The starting design was a 72-residue minibinder that laid its strands and loops against an arginine-rich face of an alphaproteobacterial RNA 2',3'-cyclic phosphodiesterase. Every structure and binding effect here was computed, not measured.

Target: MLRLFVALELDPALCAILRTPRSDVEGAHWQRDDQLHLTLAFIGEVAHPLMREIEGELARVHFDPFDLALSGVGAFGRPGQPRVLWAGVENPTPILHLHEKIARAMERMGVAIDQRKFKPHVTLARFRRGAYARVGDWLSRHGHLVSPPQRVDHFTLFSSHRTDEGCFYRAEARFGRAIDLPAADVDPDDMEDHGDGFRPGFILEPQRSW

Starting binder: MSELDLEVYKEGDEWVIAFIQVAPNEYKRALEQYEYYKKKLAKKGIKIKKLEVENPFNNVYSKEEVEKILSQ

Predicted complex (target, then binder):
């Protein structure tokens, strides 16, 4: 059983910028650099056979590359009881479109995706549920967060693993233009010993540990 | 058979079980684990008043909302 989610990885330049708003906010548990990402869809716990089917269906999702840039900060939660501090994005439309494509692909497989209030963001810190915290000063100090654009030409299927030191995320597969051309989406039966050799939007990047 | 992440906390005078980062395919498990922990804590004199189910985007569902979703 693996807990899966689909996300955009962030370039080191954006991760470096995301360290800037990190500060001494009481109750905040700051994400490590290796935990920074933009979630597109949360799948949850699945068995390995279903994960392989999910990989196949995600490989059929095509999108035009776009620019991702950070813009502003925010919080989720109730007044005085935040749950998350986050960085926002400029021009979220391509991300919303990609989210919808992924959600539809998962629904075609009978995998429900919660689309309620999907808002593109990068989680920076989390708070325990029920804790009181004051974040207004932090929001004011960092409300002008911006970044140069990052070109997005792929998305990643991650598995989440709980360890003694928090969550570890493993990239199970990457999909998109940087991997291959969309025109190679052909029926496998028509391509028995096929001469093209490509599967559109699919590069399985093995992790050093399984 | 992984256990869902949970936090037990007080809201006013009431105890709450909150399951966090829950996907739709985990809603039934959240209800089952809620009933298990509610019973277990009651034996220790802790009365759980309500369930909260929080998705990865921090949307919070009540027990009744989860049950409604599962009935569809």
């Amino acid at each position: 059983m693996l807990r899966l989610f689909v996300a955009l990885e962030l370039d080191p330049a954006l991760c470096a910028i995301l360290r800037t708003p990190r500060s001494d906010v009481e109750g905040a548990h700051w994400q490590r650099d290796d935990q920074l990402h933009l979630t597109l869809a949360f799948i949850g716990e699945v068995a390995h056979p279903l994960m392989r089917e999910i990989e196949g269906e995600l490989a059929r999702v095509h999108f035009d590359p776009f620019d991702l840039a950070l813009s502003g900060v925010g919080a989720f939660g109730r007044p005085g009881q935040p749950r998350v501090l986050w960085a926002g994005v400029e021009n979220p439309t391509p991300i919303l479109h990609l989210h919808e494509k992924i959600a539809r692909a998962m629904e075609r497989m009978g995998v429900a995706i919660d689309q309620r209030k999907f808002k593109p963001h990068v989680t920076l810190a989390r708070f325990r549920r029920g804790a009181y915290a004051r974040v207004g000063d932090w929001l004011s100090r960092h409300g002008h967060l911006v970044s140069p654009p990052q070109r997005v030409d792929h998305f990643t299927l991650f598995s989440s693993h709980r360890t003694d030191e928090g969550c570890f995320y493993r990239a199970e597969a990457r999909f998109g233009r940087a991997i291959d051309l969309p025109a190679a989406d052909v029926d496998p039966d028509d391509m028995e010993d096929h001469g093209d050799g490509f599967r559109p939007g699919f590069i399985l990047e093995p992790q050093r540990s399984w | 058979m992984s256990e869902l992440d949970l936090e037990v906390y007080k809201e006013g005078d009431e105890w709450v079980i909150a399951f966090i980062q829950v996907a739709p395919n985990e809603y039934k498990r959240a209800l089952e684990q809620y009933e298990y922990y509610k019973k277990k804590l009651a034996k220790k004199g802790i009365k759980i008043k309500k369930l909260e189910v929080e998705n990865p985007f921090n949307n919070v569902y009540s027990k009744e909302e989860v049950e409604k979703i599962l009935s569809q």

The binder's loop from Gln21 to Glu26 sat against target Arg3, Phe42, Glu45 and Ala112 to Asp114. Acidic side chains on its first and third strands paired with target Arg78, Arg83 and Arg129, while its stretch from Asn55 to Tyr61 lay mostly along the target's loop from Asp114 to Phe118. Each candidate was built on the running best, and its edits were kept only if it came out ahead.

Here's the takeaway for D5A+E7V: predicted binding deteriorated sharply. Binder Asp5, in a loop, had formed a salt bridge with target Arg162, and Glu7, on the first strand, had rested against target Arg128 and hydrogen-bonded to the Arg129 backbone. Alanine and valine side chains can make neither polar interaction. Hydrogen bonds to the target's Glu45 backbone also disappeared, and new contacts from binder Phe57 and Asn58 apparently did not compensate.

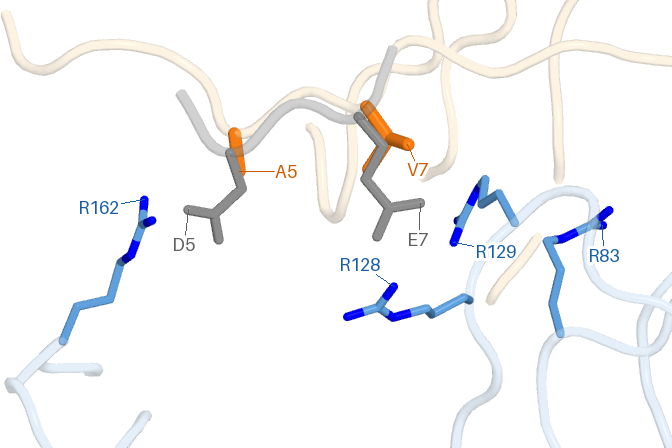
D5A+E7V near target Arg128, Arg129 and Arg162, with old side chains in gray, new ones in orange and target residues in blue. Dashes in these pictures mark polar contacts in a single prediction; the text follows the consensus of the predictions, so the two can differ.

Predicted affinity following E26Y, with the running best as reference, decreased steeply. This binder loop glutamate had both paired with target Arg3 and hydrogen-bonded to the target's Glu45 backbone. With tyrosine, the binder could no longer be placed reliably, probably because a bulky neutral ring cannot stand in for that carboxylate.

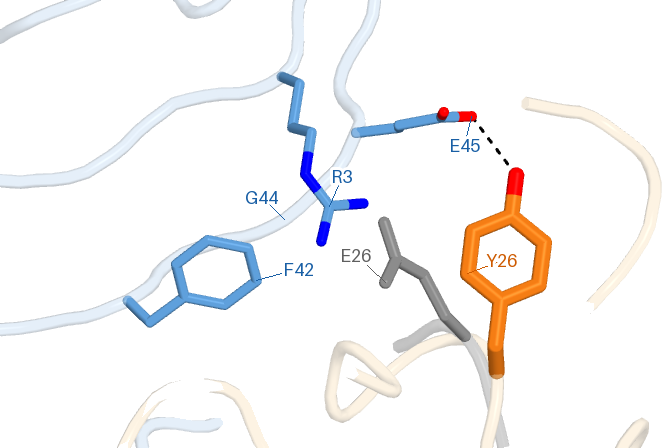
E26Y beside target Arg3, Phe42, Gly44 and Glu45.

Under E11Q+I20K, the modelled interface became weaker. On the binder's first strand, Glu11 had made a salt bridge with target Arg78, whereas neutral glutamine only grazed Arg78 and Gln81. Binder loop position 20 hardly reached target Arg83 before or after. Both edits made the binder more positive, which plausibly suited this basic surface poorly.

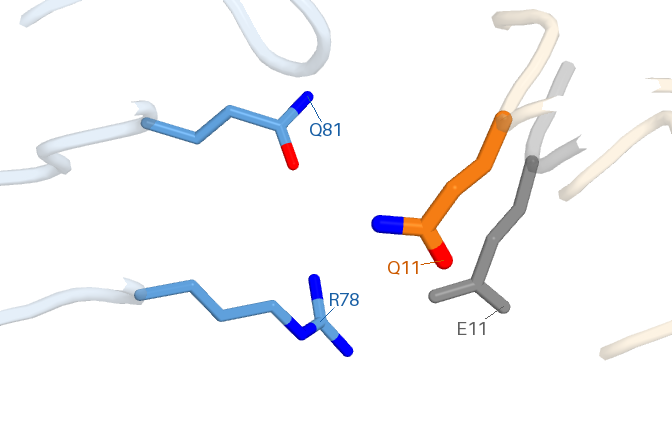
E11Q beside target Arg78 and Gln81.

The verdict on Y9Q+V60Q was that predicted binding deteriorated badly. Binder Tyr9, on the first strand, had lain against target Arg129 and Gly130, and Val60, on the fourth, had also touched Arg129. With glutamines at both, no dependable binding arrangement emerged. Lost packing may explain that, but neither edit could be singled out.

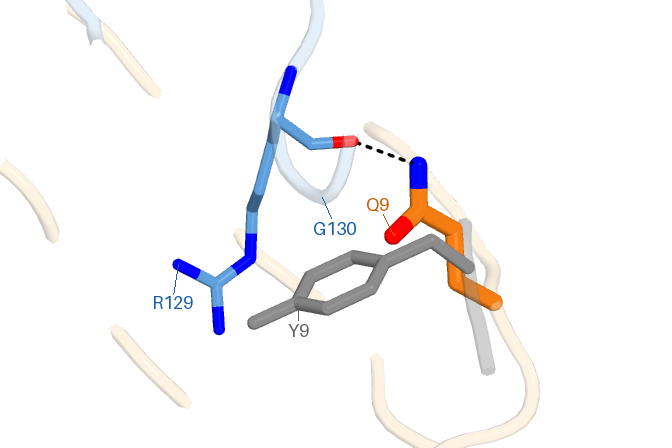
Y9Q beside target Arg129 and Gly130.

Following E7Q+A23Q, computed affinity fell far below that of the running best. Binder Glu7 gave up its charge beside target Arg128 and Arg129, while the small loop residue Ala23, which had nestled against target Phe42, became longer and polar. Either change could have left the complex as poorly defined as it was.

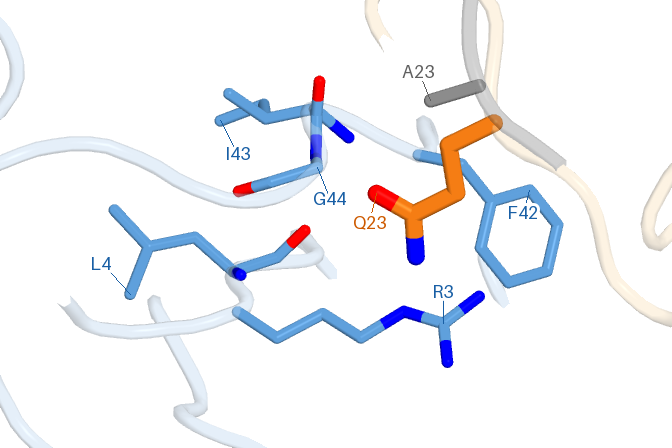
A23Q near target Arg3, Phe42 and Ile43.

With N25G, the interface was predicted to weaken. Binder Asn25 had hydrogen-bonded to the backbone of target Glu45, and glycine merely brushed target Ala112. The missing bond was the likely cost, perhaps together with a floppier binder loop.

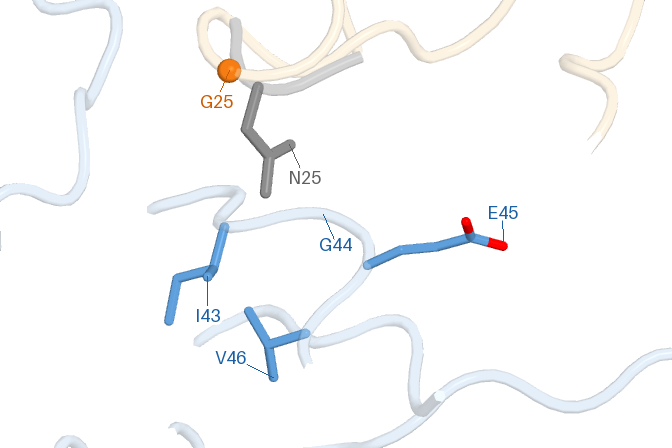
N25G alongside target Ile43 to Val46.

For Y9W+I20K, the upshot was much poorer predicted binding. A larger ring replaced binder Tyr9 against target Arg129 and Gly130, a positive charge arrived near target Arg83, and the binder's placement became uncertain. Since I20K had earlier left the complex intact, tryptophan was the likelier disruptor, though it was not tested alone.

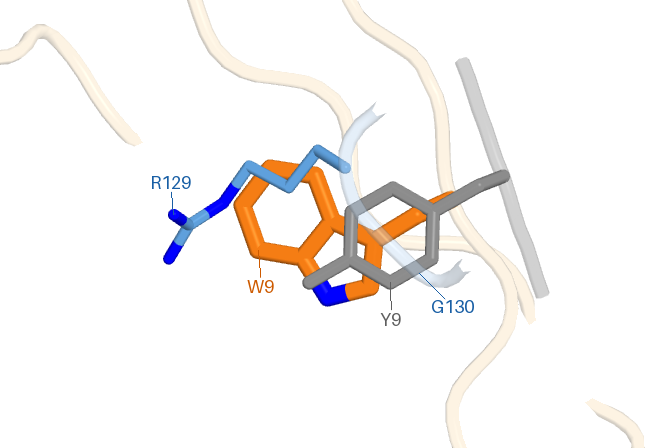
Y9W laid onto the earlier design's pose, beside target Arg129 and Gly130.

Expected affinity after V60F+E65Q decreased relative to the running best. Binder Phe60 kept valine's contact with target Arg129 and also reached Arg83, while position 65, on the binder's second helix, lost its faint touch on target Arg116. Binder Tyr9 gained a hydrogen bond to Arg129, but Glu54 lost its salt bridge there and Tyr61 stopped leaning on Arg116. The extra bulk may have displaced better interactions than it supplied.

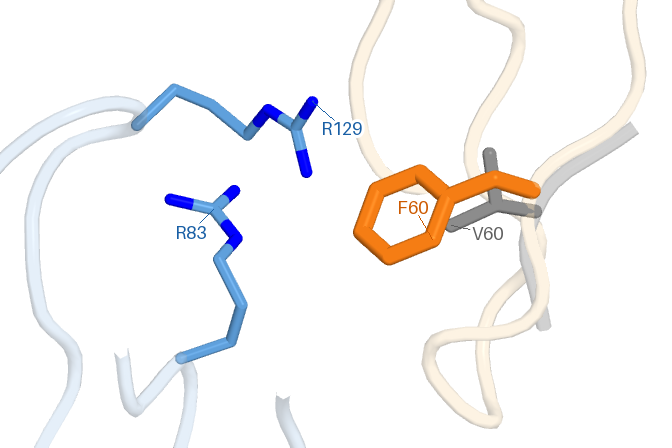
V60F beside target Arg83 and Arg129.

Under N59I+Y61L, the computed interface grew weaker. On the binder's fourth strand, Ile59 touched target Arg116 and Lys117 but lacked asparagine's hydrogen bond to the Arg116 backbone. Binder Tyr61 had hydrogen-bonded to target Asp114 and rested on Asp114 and Arg116, while leucine made no lasting contact. This polar target loop seemed to need more than greasy neighbors.

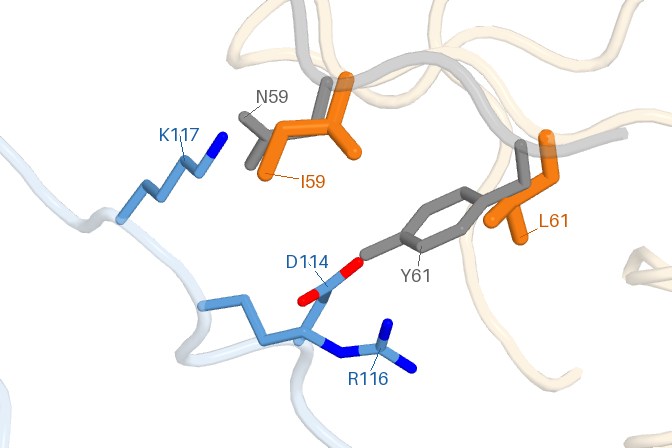
N59I+Y61L near target Asp114, Arg116 and Lys117.

Here's the takeaway for V60D: predicted binding improved. Where the binder's fourth-strand valine had simply touched target Arg129, aspartate formed a salt bridge with it, and binder Asn55 also settled against target Asp114. A carboxylate complements arginine's positive charge as neither valine nor phenylalanine can, which probably explains the gain. This candidate became the running best.

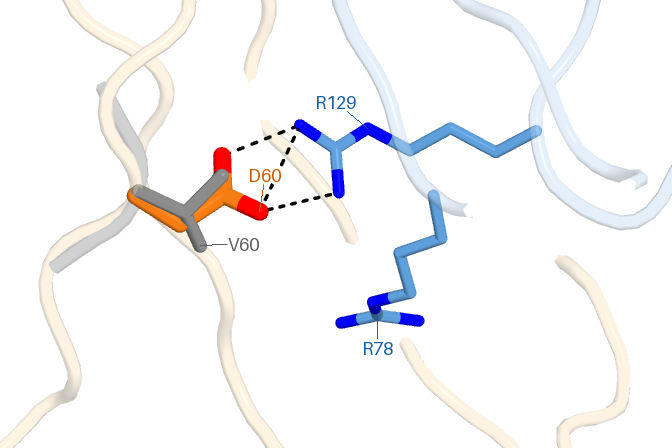
V60D near target Arg78 and Arg129.

Predicted affinity following Q21F+Y61F dropped far below the new running best. Binder loop residue Gln21 had bonded to target Arg3 through its backbone, which phenylalanine could in principle still do. At binder position 61, however, the edit removed the hydroxyl that had bonded to target Asp114. No trustworthy complex emerged, so the added bulk and the lost hydroxyl both remained suspects.

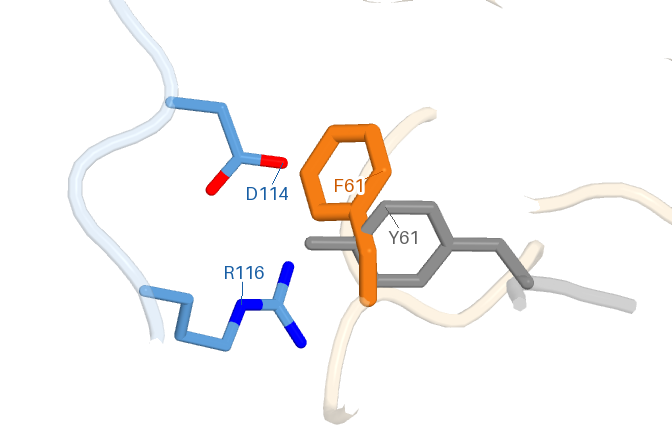
Y61F laid onto the earlier design's pose, beside target Asp114 and Arg116.

Under E11D+F57N, the modelled interface became stronger. Binder Asp11 retained the salt bridge to target Arg78. Binder loop residue Phe57 had rested on target Phe118, whereas asparagine touched both Lys117 and Phe118 and hydrogen-bonded to the backbone of Asp114 and Arg116. Binder Ile20 and Pro56 also gained contacts with target Arg129 and Asp114, respectively. An amide can both donate and accept hydrogen bonds, which plausibly suited this exposed backbone, although the two edits were not separated. Both were carried forward.

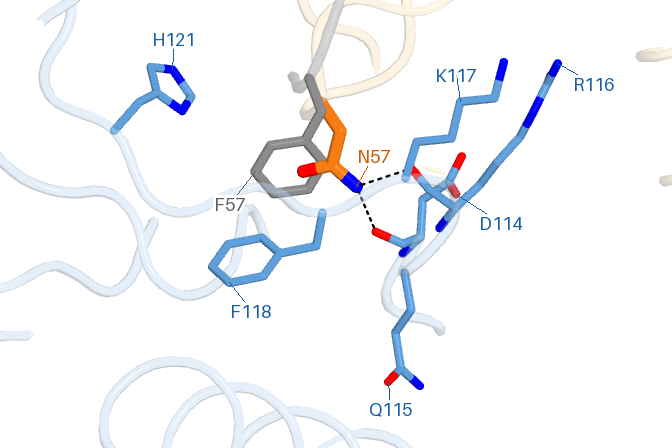
F57N alongside target Asp114 to Phe118 and His121.

The verdict on N58G+D60S was a large deterioration in predicted binding. On the binder's fourth strand, Asn58 had contacted target Phe76 and made a backbone hydrogen bond to Arg83, and Asp60 by now bridged target Arg83 and Arg129. Glycine held no steady contact, and serine scarcely reached Arg129. Binder Ala18, Asn55 and Pro56 lost packing too, suggesting that the damage spread beyond the edited strand.

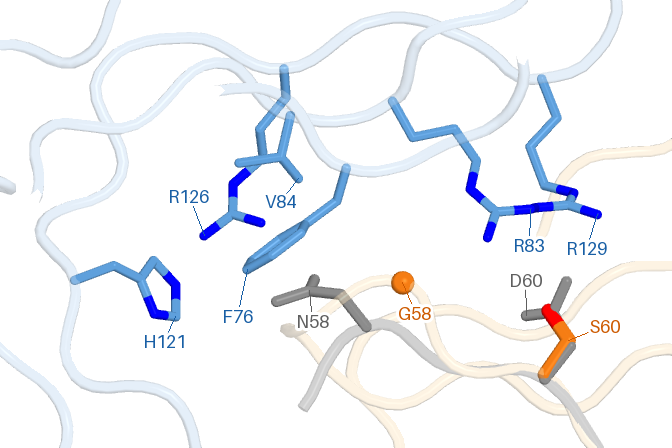
N58G+D60S near target Phe76, Arg83 and Arg129.

Computed affinity after P24L+P56G decreased greatly against the running best. Both prolines sat in binder loops, Pro24 against target Ala112, Ile113 and Asp114, and Pro56 against target Phe42 and Asp114. Without them the binder found no well-defined position. Proline restrains the backbone, so either edit might have altered loop shape as well as packing.

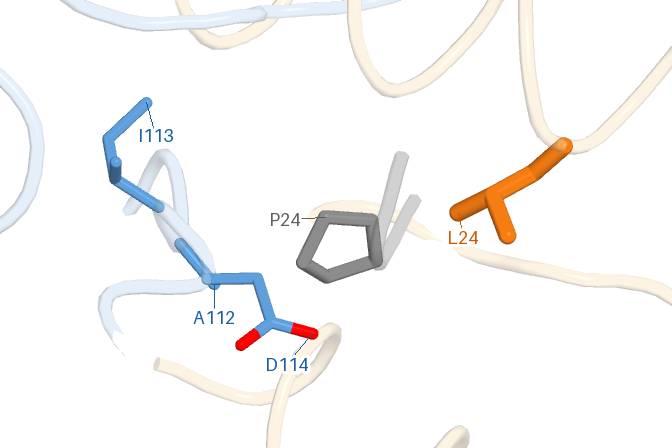
P24L laid onto the earlier design's pose, beside target Ala112, Ile113 and Asp114.

With Y9G+N59E, the predicted interface became weaker. Binder Glu59 added a salt bridge to its existing contact with target Lys117, but Gly9 lost the tyrosine's hold on target Arg129 and Gly130. Arg129 also changed partners, leaving binder Ala18, Ile20 and Glu54 for Asp11 and Val16 and ending up near the like-charged Lys50. That reshuffling may have outweighed the new charge pair.

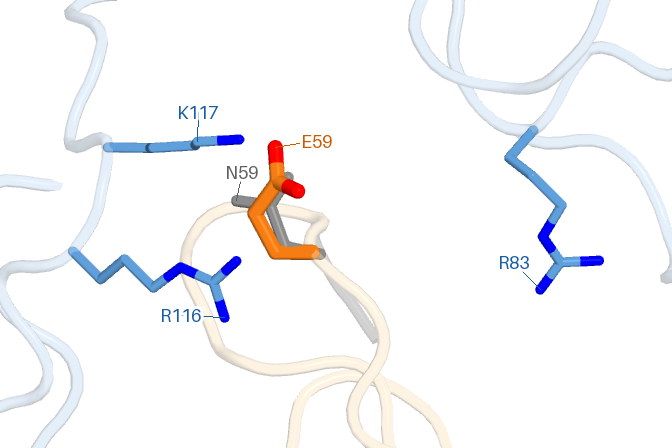
N59E near target Arg83, Arg116 and Lys117.

For P24L alone, the upshot was that predicted binding deteriorated severely. The binder again lacked a reliable placement, so this edit was enough to upset the complex. Proline's compact, rigid ring probably fitted target Ala112 to Asp114 and shaped the binder loop in a way leucine could not.

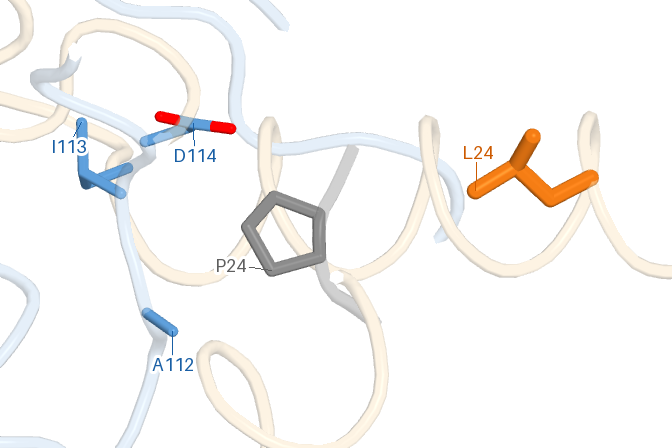
P24L superimposed on the earlier design's pose, with target Ala112 to Asp114.

Predicted affinity following P56G+N59A, with the running best as reference, increased. Binder Gly56 gave up proline's packing on target Phe42 and Asp114, keeping only a light touch on Phe42, while Ala59 still met target Lys117. New hydrogen bonds ran from binder Asn55 to the backbone of target Arg116, and from the backbone of binder Asp60 to the same arginine. Smaller residues and a freer loop may have let these neighbors settle in, though neither edit could take the credit alone. Both were kept.

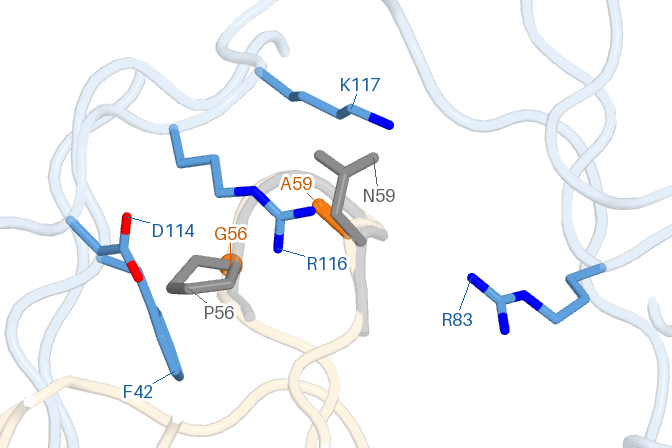
P56G+N59A near target Phe42, Asp114, Arg116 and Lys117.

The best design overall carried E11D+P56G+F57N+N59A+V60D. It was predicted to bind far better than the start, and its interface was modelled with confidence.

Final binder: MSELDLEVYKDGDEWVIAFIQVAPNEYKRALEQYEYYKKKLAKKGIKIKKLEVENGNNADYSKEEVEKILSQ

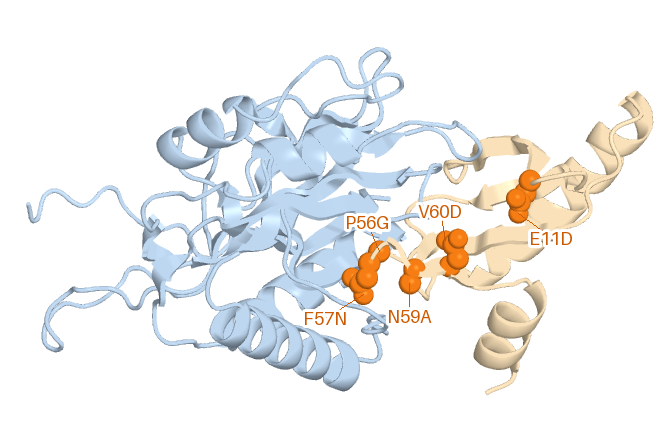
The whole final complex, with the target in pale blue, the binder in pale orange and side chains that differ from the start as orange spheres.

If you are designing against this surface, the predictions favored acidic side chains aimed at the target's arginines. The clearest cases were binder Glu26 at target Arg3 and binder Asp60 at target Arg83 and Arg129, with Asp5, Glu52 and Glu54 supplying further salt bridges. They also favored keeping the binder's rigid Pro24 and hydrogen-bonding Asn25. On the less direct evidence of paired edits, they preferred binder Tyr9 against target Arg129, Asn58 against Phe76, and the polar groups of Asn57 and Tyr61 along the target's Asp114 to Arg116, with room for small residues at binder positions 56 and 59. The changes they disfavored included neutralizing the binder's interface acids, adding bulk to its loop from position 21 to 26, and trading hydrogen bonds or salt bridges for hydrophobic contact alone.